Mutating a minibinder against an archaeal HEPN domain protein

The target is a HEPN domain-containing protein from Archaea, and the sequence used here may be just one domain of it. Its binding site is mostly helical, with some loops, and mixes aromatic and aliphatic side chains with lysines and glutamates.

Target sequence: MAEQSQKNIEMAESFLKRAGHKLDEAKEHLKSSHYPESISASQECIELSIKAIFMLLQKEYPKKHEFKEEAFEAVLKKIPEKLKYLDFHKLYLYSKFWLSFYIVAKYGLEKIGVGPEKLFEKEEAELALKHADKCYYGASQLRNYMKHPW

Starting binder, 94 residues: SEEEVELFRKFIRALRAFIEIFDGFDEDEEDEPDEEALERAVEDLKEAVDEFKENGLRDIARYLLRSLKENAEAYGPRDKRIKRILERVEELDR

The two are predicted to dock like this:
């Protein structure tokens, strides 16, 4: 039990390290006006951040891009009172929203022969990055709290 | 075509407006969504979807509406406002 909990924290650390790299990638892509690439990196950051939250609280992580709402409700019940201001349900909402677009951000609308660079603009990339930053921050604060409660 | 790209852009703008309502949404039930803004977002989505269908792009409209439905369901069955929105989105699939 204690040994498994430490392994889950180490996995969450690994997910958050990767999420941080993806967040940096998204920022660089946005700066370079590569909007679909920024959205794709933002979505990856969001997914990894949510997986880290699962590892920290449920002792398991979902192995698919998508997980059931019931699983996340169990996560919400375990959020420390001090961290409820971070609105973890809203972070989950962001993950579901951007999951819907990861294919289009990578490949565009192949049926009509349109690449993703023609489909997404700066505003969408800025929104995805904003949501990624919130998810990463929330997961990071939870990790810090789980290691050293305050 | 450029016309098809503009239809997609119109849909994306409507979806962005939709999700931004939830950016200001307090999950702890302290805030109510702006009902007028929500109705406007749904009407914008309906217009975009109708234009997709009128231009022979029904499969793309269906795909995008399915994505929207899945997003609405992610907020869970405990929020009757989300259930209302989902019912409105399902009407757009017709």

All structures and binding effects described here are computed, and only experiments could confirm them. Each design is made from, and compared with, the best one so far, called the incumbent.

The first design carries I19Y, in binder helix 1, where the isoleucine rests against target L93 and F97. It scores below the starting binder, which remains the incumbent. The mutant has no reliably predicted binding arrangement, so its contacts are unknown, but the tyrosine ring may be too bulky for this space.

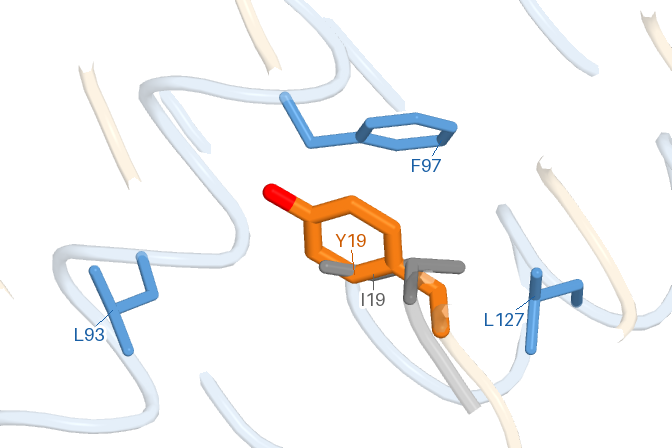
Binder mutation I19Y beside target L93, F97 and L127, with the old side chain in gray, the new one in orange and target residues in blue. These views use one predicted model apiece and draw its polar contacts as dashes; the discussion ignores those that don't recur across predictions.

F25D/L57K/I60L changes a loop residue and two in helix 3. Binder F25 hydrogen-bonds through its backbone to target K90, while binder L57 and I60 just graze target I112. Predicted binding is essentially unchanged, and the mutations are dropped. Binder L60 now meets target L109, but D25 and K57 make no lasting contact, and binder D23 loses its salt bridge to target K130. Gains and losses may cancel, though this design cannot separate them.

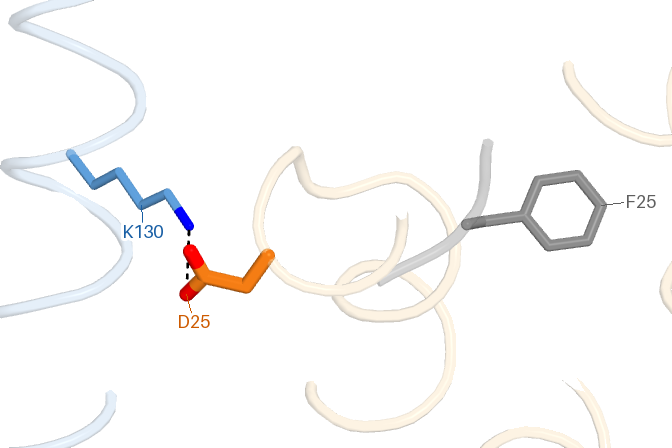
F25D with target K130, the old binder superimposed on the new pose.

In helix 1, F8M replaces a ring that lies against target V104, L109 and L119. The design scores about level with the incumbent and is set aside. Methionine keeps target L109 and L119 but not V104, and binder I12 trades target F101 for L119 and F120. A flexible hydrophobic chain apparently does much of the ring's job.

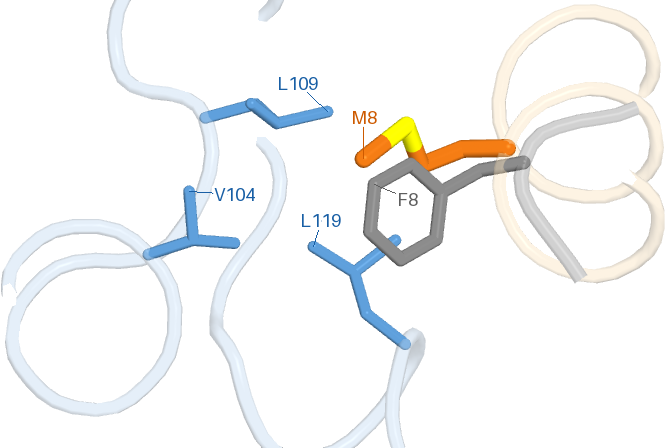
F8M with target V104, L109 and L119.

One helical turn along, I12R alters a residue packed against target F101 and E124. Predicted binding is greatly reduced, and the binder cannot be placed with confidence. Although a nearby glutamate might seem to invite arginine, the position probably lacks room for a long side chain whose charge is costly to bury.

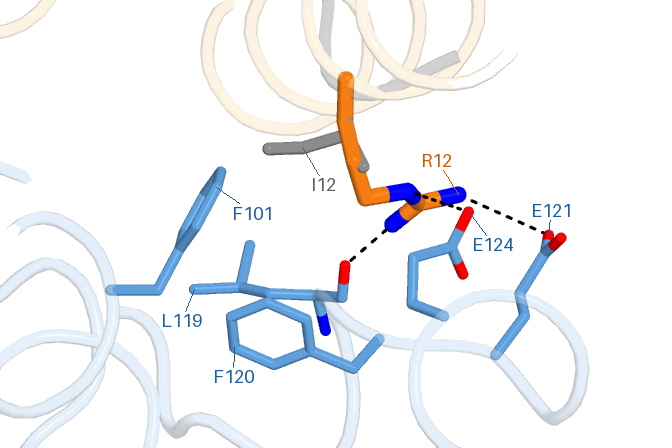
I12R among target F101, L119, F120, E121 and E124.

G76K adds a side chain to a binder loop position with no consistent target contact. Predicted binding is about the same, so glycine stays. The lysine finds no partner either. Binder D26 gains a salt bridge to target K90 but also approaches the like-charged target D87, and these effects may offset each other.

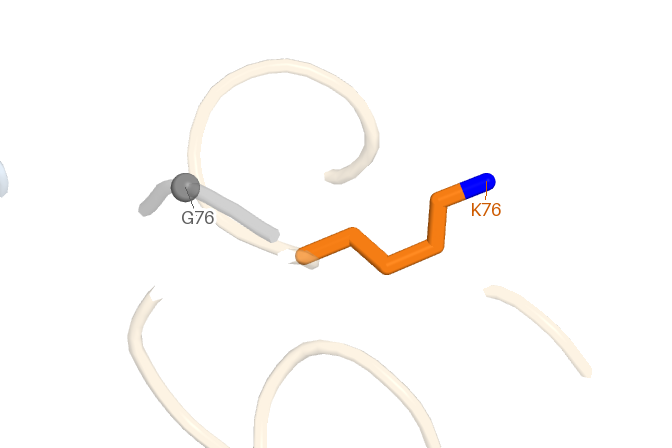
G76K, with the old binder overlaid on the new pose and no target residue near enough to draw.

R9F replaces a helix 1 arginine that forms salt bridges with target E121 and E124, lies against L119 and E121, and hydrogen-bonds to the L119 backbone. This design scores far below the incumbent and yields no dependable model of the complex. Phenylalanine offers neither a charge nor a side-chain hydrogen bond donor, which likely makes it a poor partner for this acidic patch.

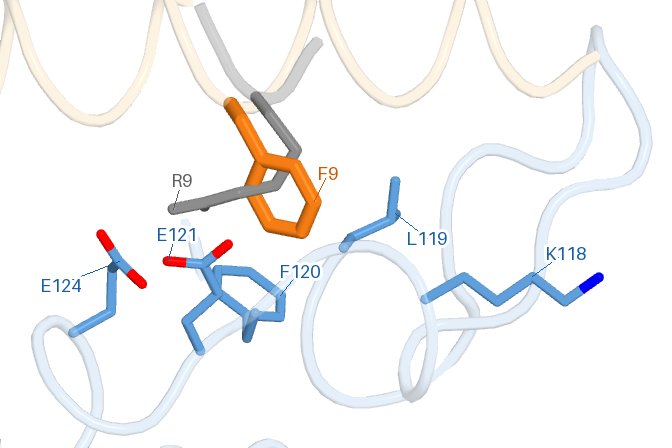
R9F near target K118, L119, F120, E121 and E124.

In helix 3, D59E lengthens an acidic side chain that pairs with target K111. The mutation leaves predicted binding roughly unchanged and is not kept. Glutamate only brushes K111, while binder I60 reaches target L109, binder S67 hydrogen-bonds to target S100, and binder D26 nears target D87. The original salt bridge may be worth little, as exposed ones often are, or the new contacts may compensate.

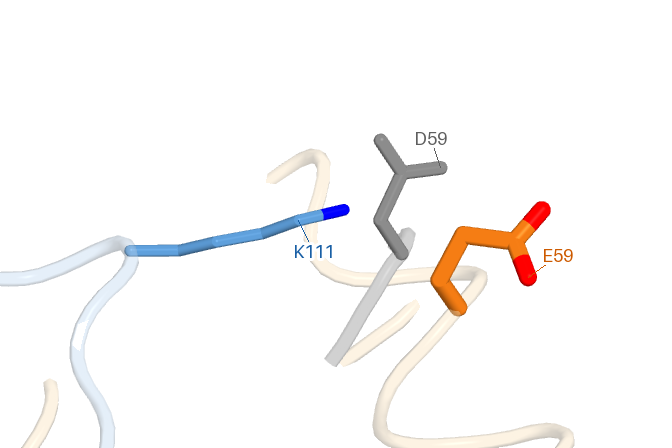
D59E beside target K111.

R16G removes a helix 1 side chain that runs along target E123 and L127 and forms a salt bridge with E124. It is predicted to weaken binding sharply, and no trustworthy bound structure emerges. The likely cost is the loss of both packing and charge pairing, and glycine may also loosen the helix.

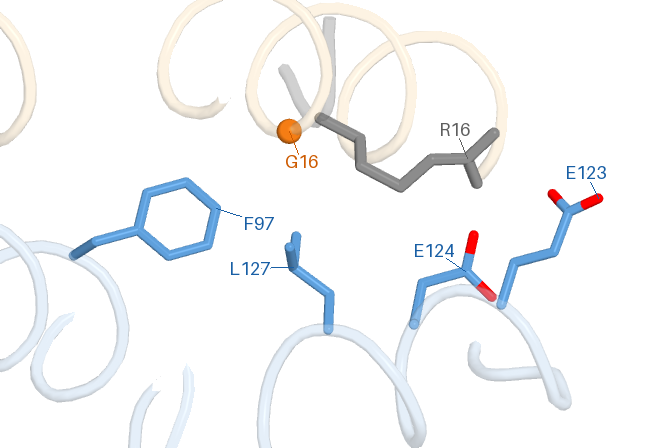
R16G with target F97, E123, E124 and L127.

R78Q neutralizes a binder loop residue in marginal contact with target E73. The design scores about even with the incumbent, which stays. Glutamine has no stable partner, binder A74 gains a backbone hydrogen bond to target H89, and binder R9 stops packing against target L119. In this setting, R78 seems to contribute little.

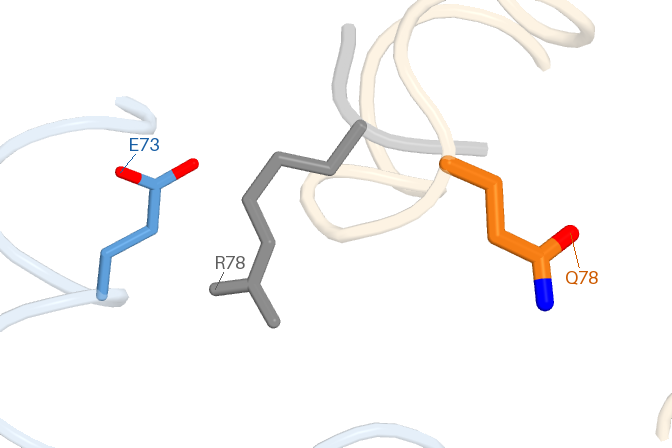
R78Q beside target E73.

I12Y puts an aromatic ring where isoleucine contacts target F101 and E124. It scores far below the incumbent, and where the mutant would sit is uncertain. Arginine and tyrosine differ chemically, but both are larger and more polar than isoleucine, suggesting that position 12 needs a compact hydrophobic residue.

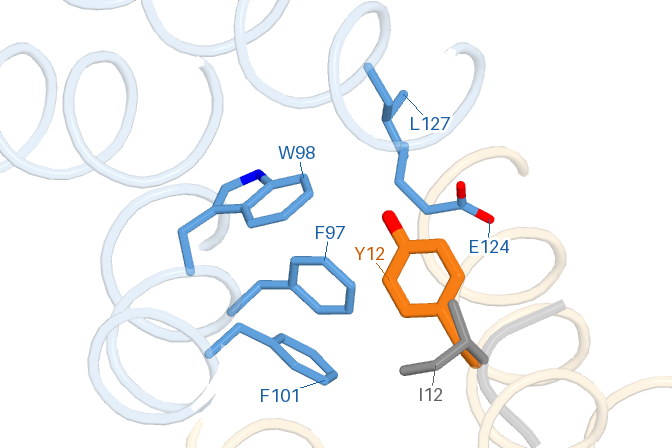
I12Y among target F97, W98, F101, E124 and L127.

L64R changes a helix 3 leucine that has no regular contact with the target. Predicted binding is improved, and this design becomes the incumbent. The arginine hydrogen-bonds to the backbone of target S100 and lies against F101. Binder I12 also gains target F120, and binder R78 forms a salt bridge with target E73. Arginine plausibly spans a gap that leucine cannot, providing both a packing surface and a donor for a backbone carbonyl.

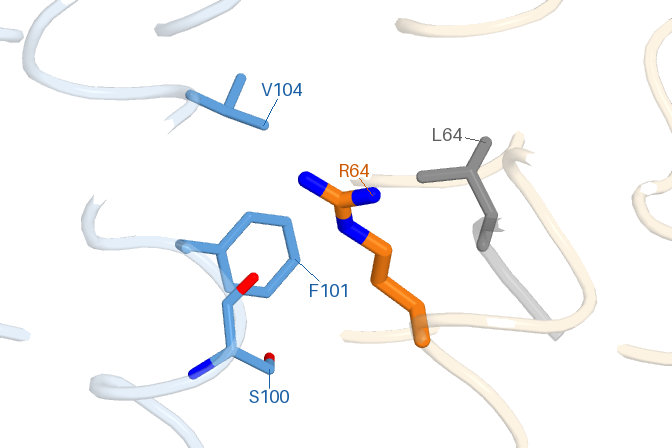
L64R with target S100, F101 and V104.

On the L64R background, I19V trims one carbon from the side chain touching target L93 and F97. Predicted binding is reduced, so isoleucine stays. Valine holds on to F97 but loses L93, and new packing between binder D23 and target H131 apparently does not make up for it. Taken with I19Y, this suggests a close size requirement, with valine too small and tyrosine too large.

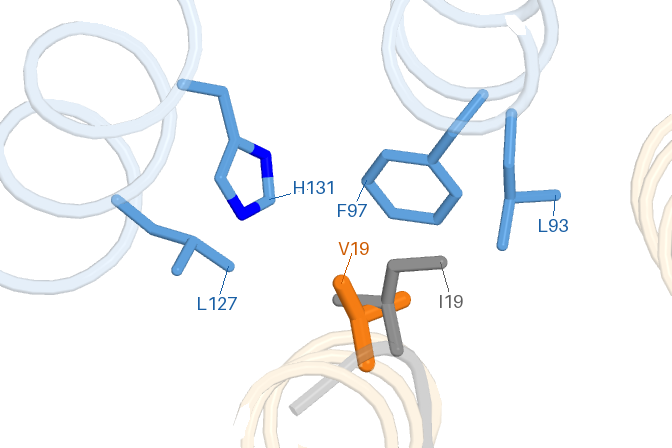
I19V with target L93, F97, L127 and H131.

N71G removes a helix 3 side chain that, in the incumbent, leans on target K96. The design scores above the incumbent and replaces it, carrying L64R/N71G forward. Glycine only skims target Y92, L93 and K96. Elsewhere, binder F8 gains target F101 and F120, binder Y63 meets target S100, and binder R78 loses target H89. Glycine's own contacts do not explain the gain, but removing bulk may let the helices settle more snugly.

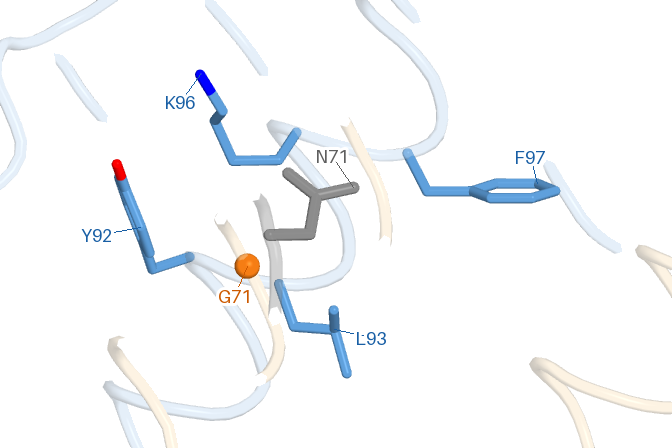
N71G near target Y92, L93, K96 and F97.

R9E/R16K/D23S alters three charged residues in helix 1. In the incumbent, binder R9 pairs with target E121, and binder R16 pairs with target E124 while lying along E123 and L127. Binder D23 hydrogen-bonds to target Y94 and H131 and forms a salt bridge with K130. Together the mutations are predicted to weaken binding greatly, and they are discarded. Binder E9 now puts a negative charge beside target E121, whereas binder K16 pairs with target E123 and E124. Binder S23 keeps the hydrogen bonds but not the salt bridge, and binder F25 loses its backbone bond to target K90. Repulsion at position 9 is a plausible cause, and R9F also points to a need for positive charge there, but no single mutation can be blamed.

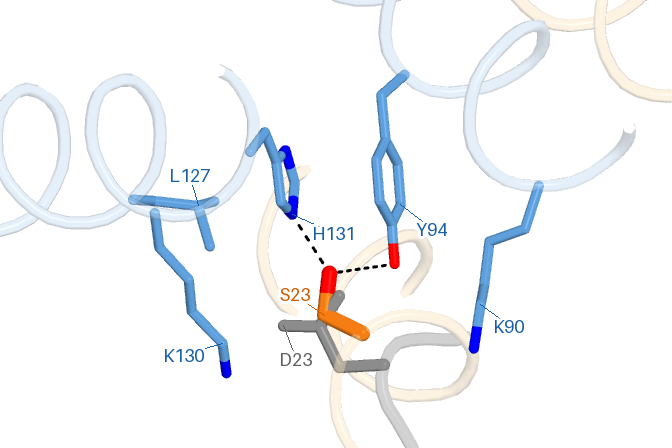
D23S with target K90, Y94, L127, K130 and H131.

Y75F takes the hydroxyl off a helix 3 ring that sits against target H89, K90 and L93. Predicted binding is effectively unchanged, and tyrosine is retained. Phenylalanine touches the same residues, with some polar contacts rearranged elsewhere, so the hydroxyl appears dispensable.

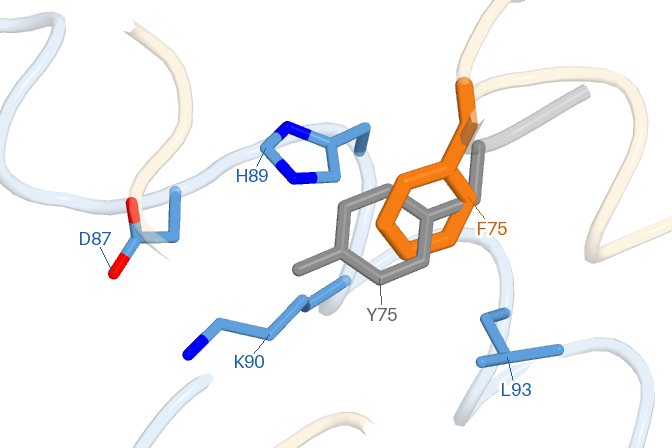
Y75F near target D87, H89, K90 and L93.

V5I slightly enlarges a helix 1 residue in contact with target V114. It scores on a par with the incumbent and is not adopted. Isoleucine keeps V114 and adds target K118, while binder D23 and R78 regain hydrogen bonds to target K90 and H89, respectively. The added contacts bring no clear benefit, perhaps because they lie toward the edges of the interface.

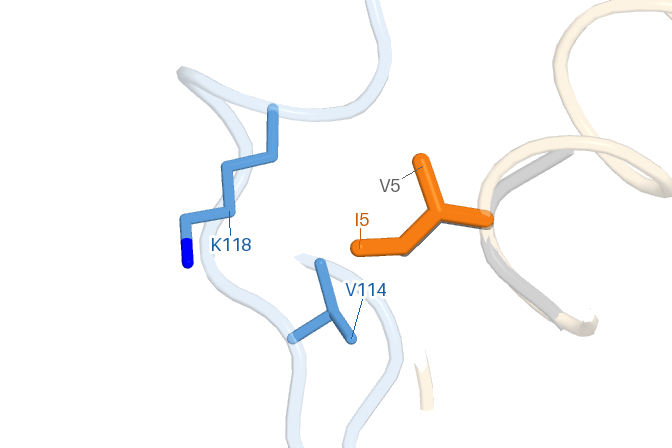
V5I with target V114 and K118.

L15M/E73K/A74V spans helices 1 and 3. Binder L15 touches target F97 and F101, binder E73 has no persistent partner, and binder A74 touches target Y92. The combination is predicted to strengthen binding and becomes the incumbent. Binder M15 keeps only F97, binder K73 lies against target E69, and binder V74 contacts target E69, L76, H89 and Y92. Binder I19 adds target Y94, and hydrogen bonds to target K90 are gained by binder D23 and Y75 and lost by F22. Valine may fill space that alanine leaves empty, and lysine may suit the acidic neighborhood better than glutamate, but the credit belongs to the set.

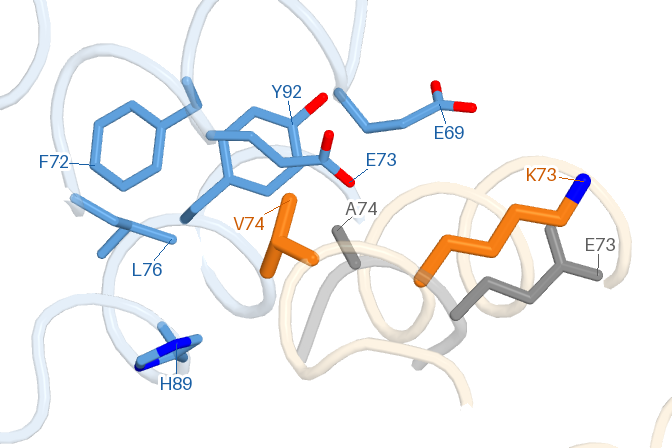
Binder mutations A74V and E73K with target E69, F72, E73, L76, H89 and Y92.

The best design overall is therefore L15M/L64R/N71G/E73K/A74V. It scores far above the starting binder, and its interface is predicted with confidence.

Final sequence: SEEEVELFRKFIRAMRAFIEIFDGFDEDEEDEPDEEALERAVEDLKEAVDEFKENGLRDIARYRLRSLKEGAKVYGPRDKRIKRILERVEELDR

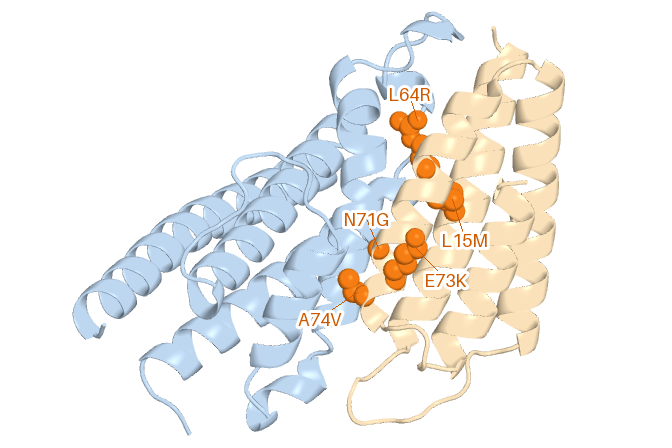
The whole final complex, with the target in pale blue, the binder in pale orange and side chains that differ from the start as orange spheres.

The predictions favor a binder whose helix 1 lays well-fitted hydrophobic side chains on the target surface around L93, F97 and F101. Isoleucine is the best residue tried at binder positions 12 and 19, while position 8 accepts phenylalanine or methionine. Beside these, arginines at binder positions 9 and 16 complement target E121 and E124. Binder D23 links to target Y94, K130 and H131, although its separate value is untested.

On helix 3, the predictions favor arginine at 64 to reach target S100 and F101, glycine over asparagine at 71, and either tyrosine or phenylalanine at 75. Binder K73 and V74 are favored as a group with M15. The substitutions tried at binder positions 5, 59, 76 and 78 make little difference. For predicted binding, the changes to avoid are large or charged side chains at 12, a bulkier or smaller residue at 19, and loss of the long, positively charged side chains at 9 and 16.